# Nanobody variants against a bacterial plasmid stabilization system protein

The target is a bacterial plasmid stabilization system protein.

Target sequence: MKIRFLKPAQAEVDDAVLWYDSQSFGLGTQFLDDLDRAVRRIVSYPLSCPAIEPNLRRCLLSRFPYGLIYGVGADTIIVVAVSHLHREPRYWINRILNEGK

Starting nanobody, numbered sequentially along the chain: AVQLQASGGGFVQPGGSLRLSCAASGFTFDDYVIGWFRQAPGKEREFVSAIRIKYGKTYYADSVKGRFTISRDNSKNTVYLQMNSLRAEDTATYYCAATDQWDPLEDKDFDYWGQGTQVTVSS

A model of the two together, with the target as the first chain:
């Protein structure tokens, strides 16, 4: 299956990388490694992560306090958010109204 | 439209080095993953290396780790593959490719392809 990130989700990745690089050299790269592992899990097993909304699931990163919020389409997985676990629940919910075809 | 031009192939002895270049044009360079694939005669095309331009995040096939280094020069919209400690099994046509997919490691995930450049490693 193909995987796409919505622009707000890409911005969250950008922000996380900048934040972790500001905390320690190379930490942003480690975050990206953990994100890559999570992406591979959801591409391989799209339905294995718990549903958190009727059409959205959350896959947790293993080393960083983030989750991928994603929906599963016919041939494409759409990542709606790359969410820090301590942010307000469902702050990303309106992004699905702006999801491109 | 993205256009990719690969160059830098040639003949080299085992243990030698080559640097391949992939010049990209027509698009915002930072939005892409650019990578290298290779195909030897009678074999399937295989992933070699890729770089996510925005972050400088690199990916390598196990067979080339420690010998090959992928890099970028954003001022020239160009990706390089430095190939060191070359072996006979590295002989192949090398193709650069580009995609806006996250973490693509298979040729079916890449949308744009350059012309191949031949690398021949022989004594």
């Amino acid at each position: 299956m193909k995987i796409r990130f919505l622009k707000p989700a890409q911005a969250e990745v950008d922000d996380a990388v900048l934040w972790y690089d500001s905390q320690s050299f190379g930490l942003g790269t480690q975050f990206l490694d953990d994100l890559d592992r999570a992406v591979r899990r959801i591409v391989s097993y799209p339905l294995s992560c718990p549903a958190i909304e009727p059409n959205l699931r959350r896959c947790l990163l293993s080393r960083f306090p983030y989750g991928l919020i994603y929906g599963v389409g016919a041939d494409t997985i759409i990542v709606v958010a790359v969410s820090h676990l301590h942010r307000e629940p469902r702050y990303w919910i309106n992004r699905i109204l702006n999801e491109g075809k | 439209a993205v256009q990719l031009q690969a160059s830098g192939g040639g003949f080299v002895q085992p243990g030698g080095s080559l640097r391949l270049s992939c010049a990209a044009s027509g698009f915002t360079f930072d939005d892409y993953v650019i990578g290298w694939f290779r195909q030897a005669p009678g074999k399937e095309r295989e992933f070699v290396s890729a770089i996510r331009i925005k972050y400088g995040k690199t990916y390598y096939a196990d067979s080339v780790k420690g010998r090959f280094t992928i890099s970028r020069d954003n001022s020239k919209n160009t990706v390089y593959l430095q190939m060191n400690s070359l072996r006979a099994e590295d002989t192949a046509t090398y193709y650069c490719a580009a995609t806006d997919q996250w973490d693509p490691l298979e040729d079916k995930d890449f949308d744009y392809w350059g012309q191949g450049t031949q690398v021949t490693v022989s004594s």

The structures and the effect of each swap are inferred from computation, not measured.

## The CDR2 and CDR3 loops

The first variant carries the binder swap Y55P, which is predicted to be severely damaging. In the starting design, Y55 of CDR2 hydrogen-bonds to target D14 and rests against target D14, V17 and L32, all in helices. With proline, the binder cannot be placed reliably on the target. Proline lacks both the aromatic ring and the hydroxyl, and it restricts the backbone, so several causes are possible. The starting design remains the incumbent, the best design so far and the one on which each new swap is made and judged.

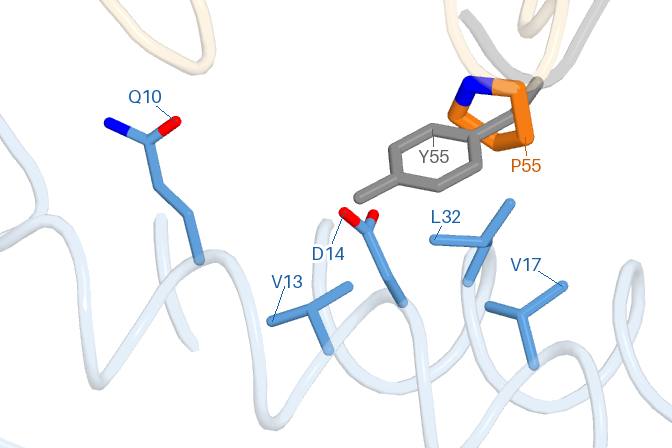
Y55P is shown near target Q10, V13, D14, V17 and L32, with the old side chain gray, the new one orange and target residues blue. Dashes in these pictures mark polar contacts in a single prediction; the discussion ignores those that don't recur across predictions.

In CDR3, K108F is predicted to be damaging. The lysine only grazes target K2, and the phenylalanine finds no lasting partner. The losses appear elsewhere, in the packing of binder K57 against target T29, binder Y59 against target D36 and binder W102 against target L35. A peripheral residue may therefore influence how the rest of the binder sits.

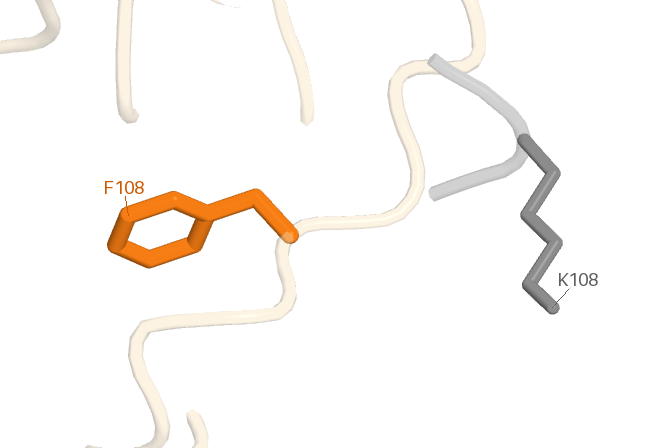
K108F is shown with the old binder laid onto the new pose and no target residue near enough to draw.

The prediction for Y55W is also damaging. Tyrosine's hydrogen bond to target D14 and its fit against target V17 and L32 give way to an uncertain binding arrangement. Tryptophan is aromatic too, but its larger ring system may suit this site less well.

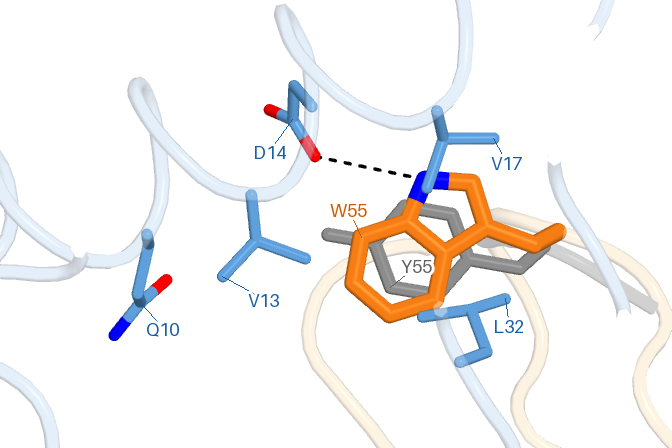
Y55W is shown beside target Q10, V13, D14, V17 and L32.

D103E, in CDR3, is predicted to be tolerated, with no clear change. Aspartate lies at the fringe of target V39 and R40, whereas the longer glutamate meets target K2 and I3 and hydrogen-bonds to the I3 backbone. Binder W102 gains a hydrogen bond to target Q10 but loses its packing with target V39. These changes may offset one another, and the incumbent keeps D103.

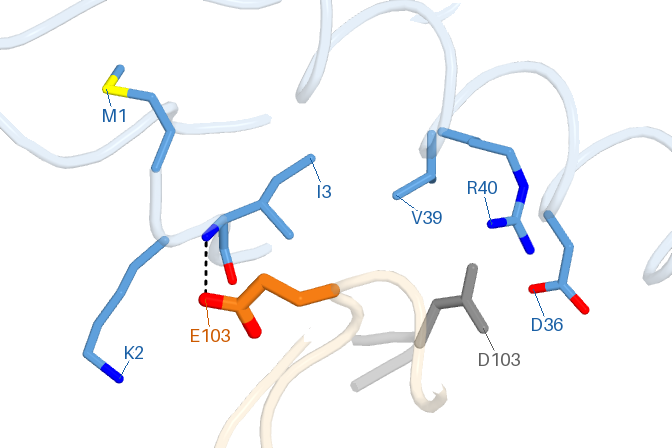
D103E is shown with target M1, K2, I3, D36, V39 and R40.

Back in CDR2, Y55V is predicted to be damaging. Valine touches target D14, V17 and L18, but lacks tyrosine's hydrogen bond and its contact with target L32. The binder shifts, so that its R52 replaces its K54 in the salt bridge to target D14, K54 merely leans on that aspartate, and binder D100 pairs with target K7. Binder K57 leaves target T29, and binder Y59 loses its hydrogen bond to target D36. The new contacts apparently do not make up for the old.

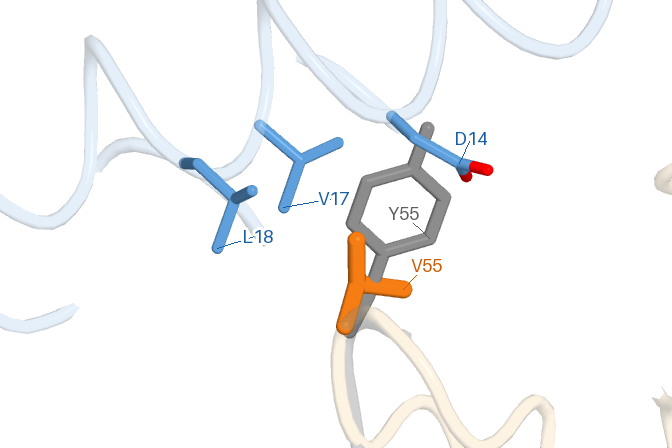
Y55V is shown near target D14, V17 and L18, with the old binder laid onto the new pose.

## CDR3 and the hydrophobic patch

W102R is predicted to be highly damaging. Binder W102 lies against a nonpolar surface formed by target F5, V13, L32, L35 and V39, and hydrogen-bonds to target D36. The arginine variant has no dependable placement. A flexible, charged side chain is probably a poor substitute for a broad ring among these hydrophobic residues.

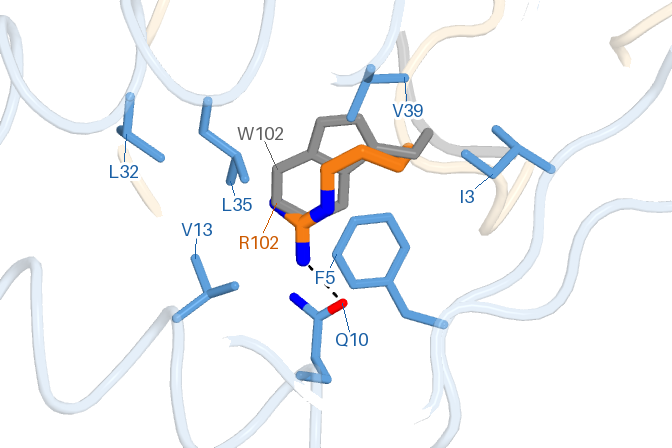
W102R is shown among target I3, F5, Q10, V13, L32, L35 and V39.

The opposite charge, introduced by W102D, is likewise predicted to be severely damaging. The ring that covered the patch is gone, and the arrangement of the complex is again uncertain. Aspartate is short and costly to remove from water. Since either charge fares badly, the loss of tryptophan's nonpolar bulk is a likely common cause.

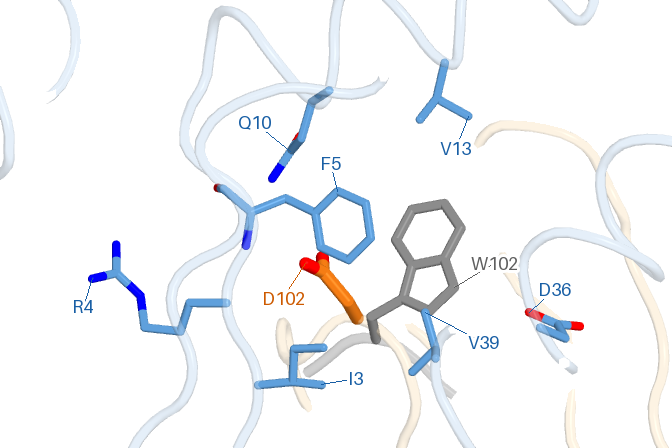
W102D is laid onto the earlier design's pose, beside target I3, R4, F5, Q10, V13, D36 and V39.

## CDR2 along the target helices

Y55M is predicted to be strongly damaging. Methionine could in principle cover target V17 and L32 as tyrosine does, but it has neither a rigid ring nor a hydroxyl for target D14. No trustworthy pose emerges, which suggests that hydrophobicity alone is insufficient here.

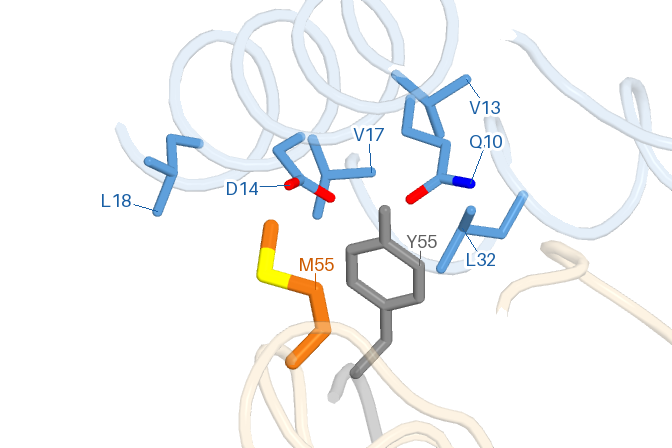
Y55M is shown with target Q10, V13, D14, V17, L18 and L32.

A severely damaging effect is predicted for K57V. Binder K57 stretches along target T29, L32 and D33 and forms a salt bridge with D33, whereas the valine variant cannot be positioned with confidence. Lysine combines a long hydrocarbon stem with a positive tip, and losing either its reach or its charge could matter.

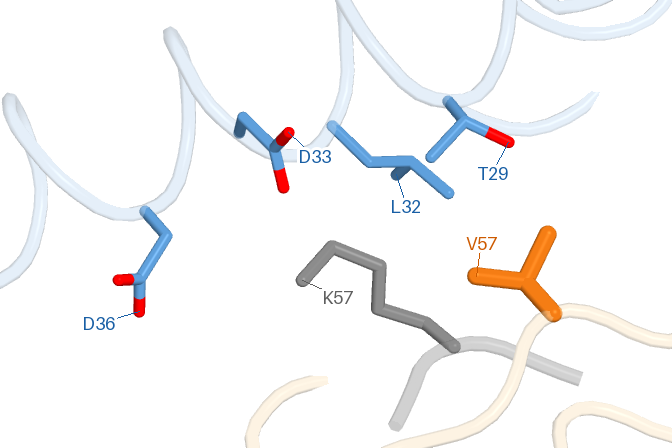
K57V is shown near target T29, L32, D33 and D36.

Y55F, though chemically conservative, is predicted to be highly damaging. It removes only the hydroxyl that bonds to target D14, yet the binder's placement becomes unreliable. This points to an important role for the hydroxyl. The contacts do not explain why valine, which also lacks it, costs less.

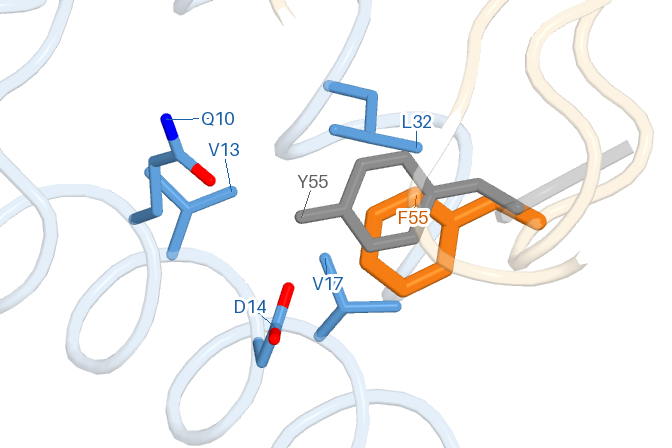
Y55F is shown beside target Q10, V13, D14, V17 and L32.

K54R is predicted to be strongly advantageous. Arginine preserves lysine's salt bridge to target D14 and adds packing against target Q10, although binder W102 loses contact with target V13. The broad, flat guanidinium group plausibly lets one side chain pair with the acid while covering the neighbouring turn of helix. This variant becomes the incumbent.

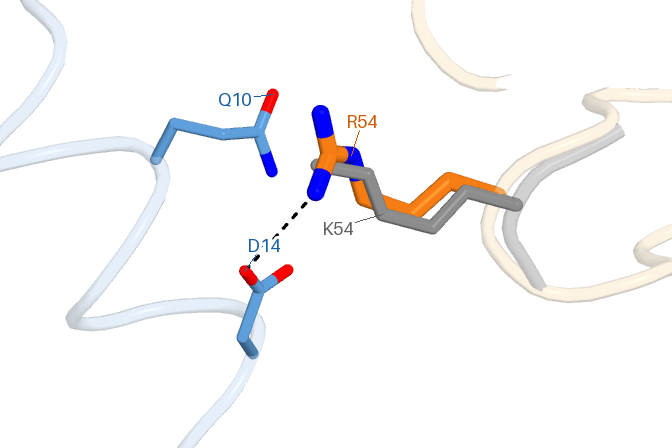
K54R is shown with target Q10 and D14.

On that background, Y59H is predicted to be damaging. Binder Y59 both rests on target D36 and hydrogen-bonds to it, while the shorter histidine scarcely reaches it. Binder D103 also ends up near the like charge of target D36, and binder W102 loses its packing with target L32. Tyrosine's length seems useful here, and it stays.

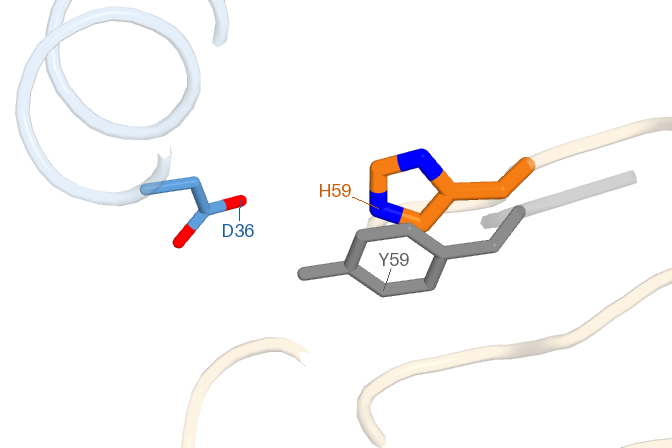
Y59H is shown next to target D36.

## The CDR3 flank and the CDR2 salt bridge

The CDR3 swap F110Y is predicted to be advantageous. Neither ring makes a persistent contact with the target, so direct contacts do not explain the gain. An effect of the hydroxyl on loop shape is one possibility. The incumbent now carries K54R/F110Y.

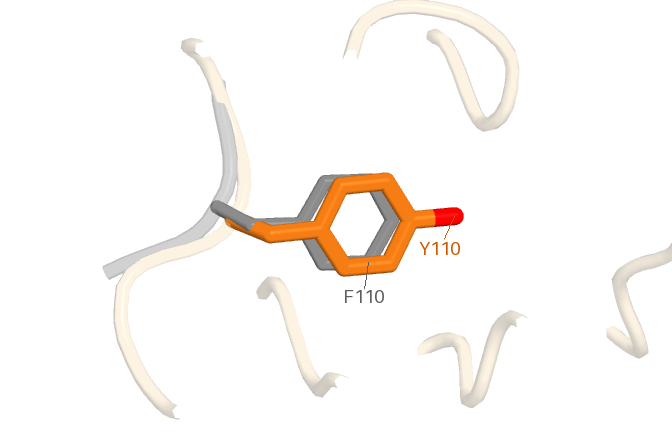
F110Y is shown with no target residue close enough to draw.

R54L is predicted to be severely damaging. In the incumbent, arginine lies against target Q10 and D14 and forms a salt bridge with D14, which leucine only brushes. Binder W102 regains target V13, but the salt bridges from binder K57 to target D36 and from binder D103 to target R40 disappear. A nonpolar side chain appears ill suited to this acidic site.

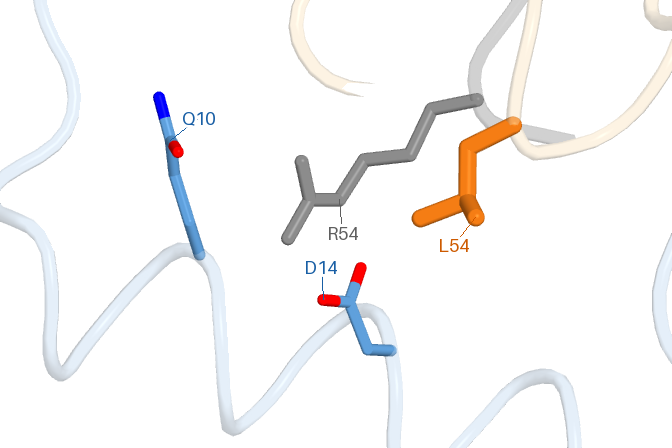
R54L is shown near target Q10 and D14.

For R54T, too, the predicted effect is strongly damaging. Threonine makes only glancing contact with target D14, giving up arginine's salt bridge and its packing with target Q10. Read alongside leucine and lysine, it suggests that this position needs both length and positive charge. R54 is retained.

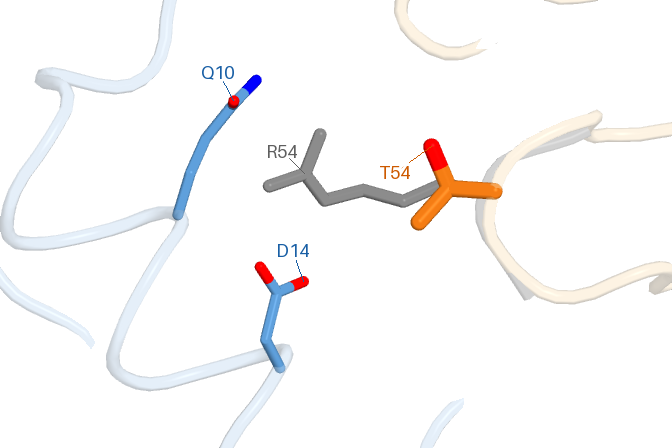
R54T is shown beside target Q10 and D14.

## CDR3 at the target strand

Q101S is predicted to be advantageous. Like glutamine, serine sits against target K2 and hydrogen-bonds to the backbone of target I3. The gains come from other binder residues: D100 forms a salt bridge with target K2, D109 settles against the same lysine, and the W102 backbone hydrogen-bonds to the backbone of target I3. The smaller side chain may let the loop fit more closely along the strand. The incumbent becomes K54R/Q101S/F110Y.

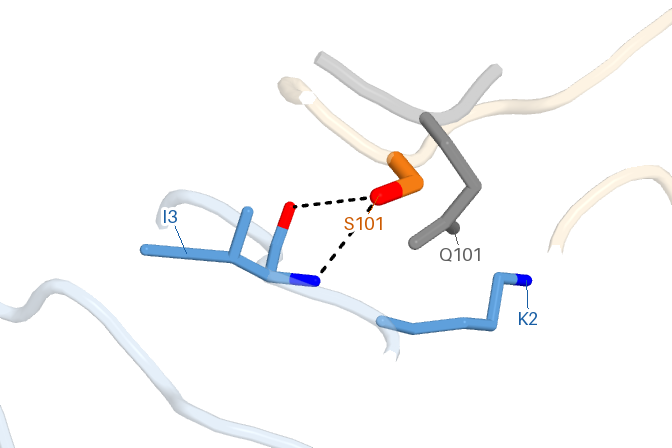
Q101S is shown with target K2 and I3.

## Both loops on the helical face

Made on this incumbent, Y55W is predicted to be severely damaging. Tryptophan keeps a hydrogen bond to target D14 and packing with target V13, D14 and L32, but loses tyrosine's hydrogen bond to target Q10 and its contact with target V17. Binder R54 also parts from target Q10, and binder W102 loses its hydrogen bond to target D36. A donor for target D14 thus seems insufficient unless the ring also has a suitable shape.

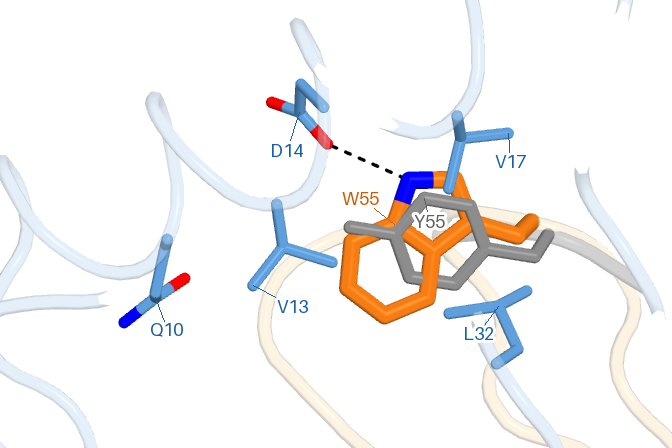
Y55W is shown among target Q10, V13, D14, V17 and L32.

D103Y is predicted to be tolerated, leaving the outcome essentially unchanged. Aspartate only skims target I3, V39 and V43, whereas tyrosine lies against target V39, R40 and V43. As with glutamate at this position, added contact brings no clear benefit, and the swap is not carried forward.

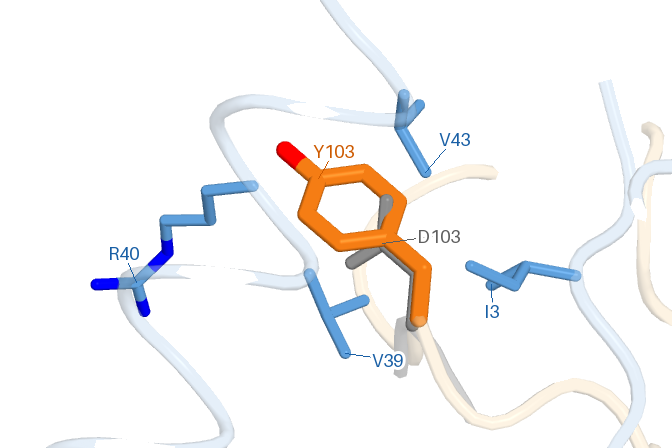
D103Y is shown near target I3, V39, R40 and V43.

## The whole interface

The best design overall is K54R/Q101S/F110Y. Together, these swaps are predicted to be strongly advantageous over the start, and the interface is modelled with confidence.

Final sequence: AVQLQASGGGFVQPGGSLRLSCAASGFTFDDYVIGWFRQAPGKEREFVSAIRIRYGKTYYADSVKGRFTISRDNSKNTVYLQMNSLRAEDTATYYCAATDSWDPLEDKDYDYWGQGTQVTVSS

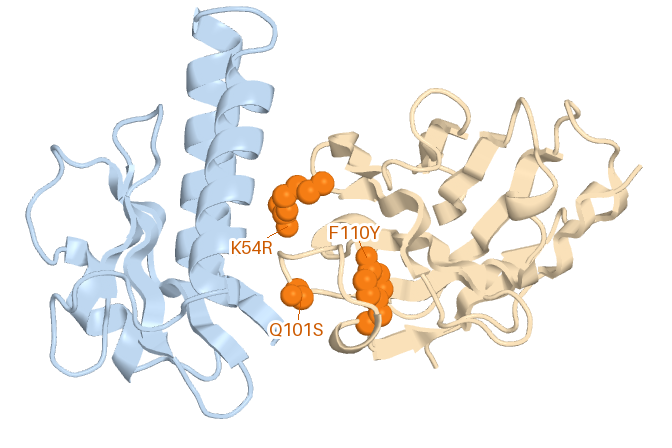
The final complex is shown with the target pale blue, the binder pale orange and the side chains changed by K54R/Q101S/F110Y as orange spheres.

The predictions favor a binder that covers the target's hydrophobic patch and pairs with the acidic residues around it. In CDR2, this means arginine at 54 and tyrosine at 55 for target Q10 and D14, with the tyrosine ring also covering target V13, V17 and L32. A long, positive lysine at 57 serves target D33 and D36, and tyrosine at 59 reaches target D36 with a hydrogen bond.

In CDR3, the favored residues are tryptophan at 102 on the patch and a small serine at 101 beside the target strand. Binder D100, D109 and D111 gather around target K2, with D100 also pairing with target R4. Binder Y110 and K108 are preferred to phenylalanine despite making little or no direct contact, while position 103 accepts aspartate, glutamate or tyrosine.

The predictions argue against charge at binder position 102, shorter uncharged side chains at 54 or 57, histidine at 59, and every tested replacement for Y55, including its aromatic relatives.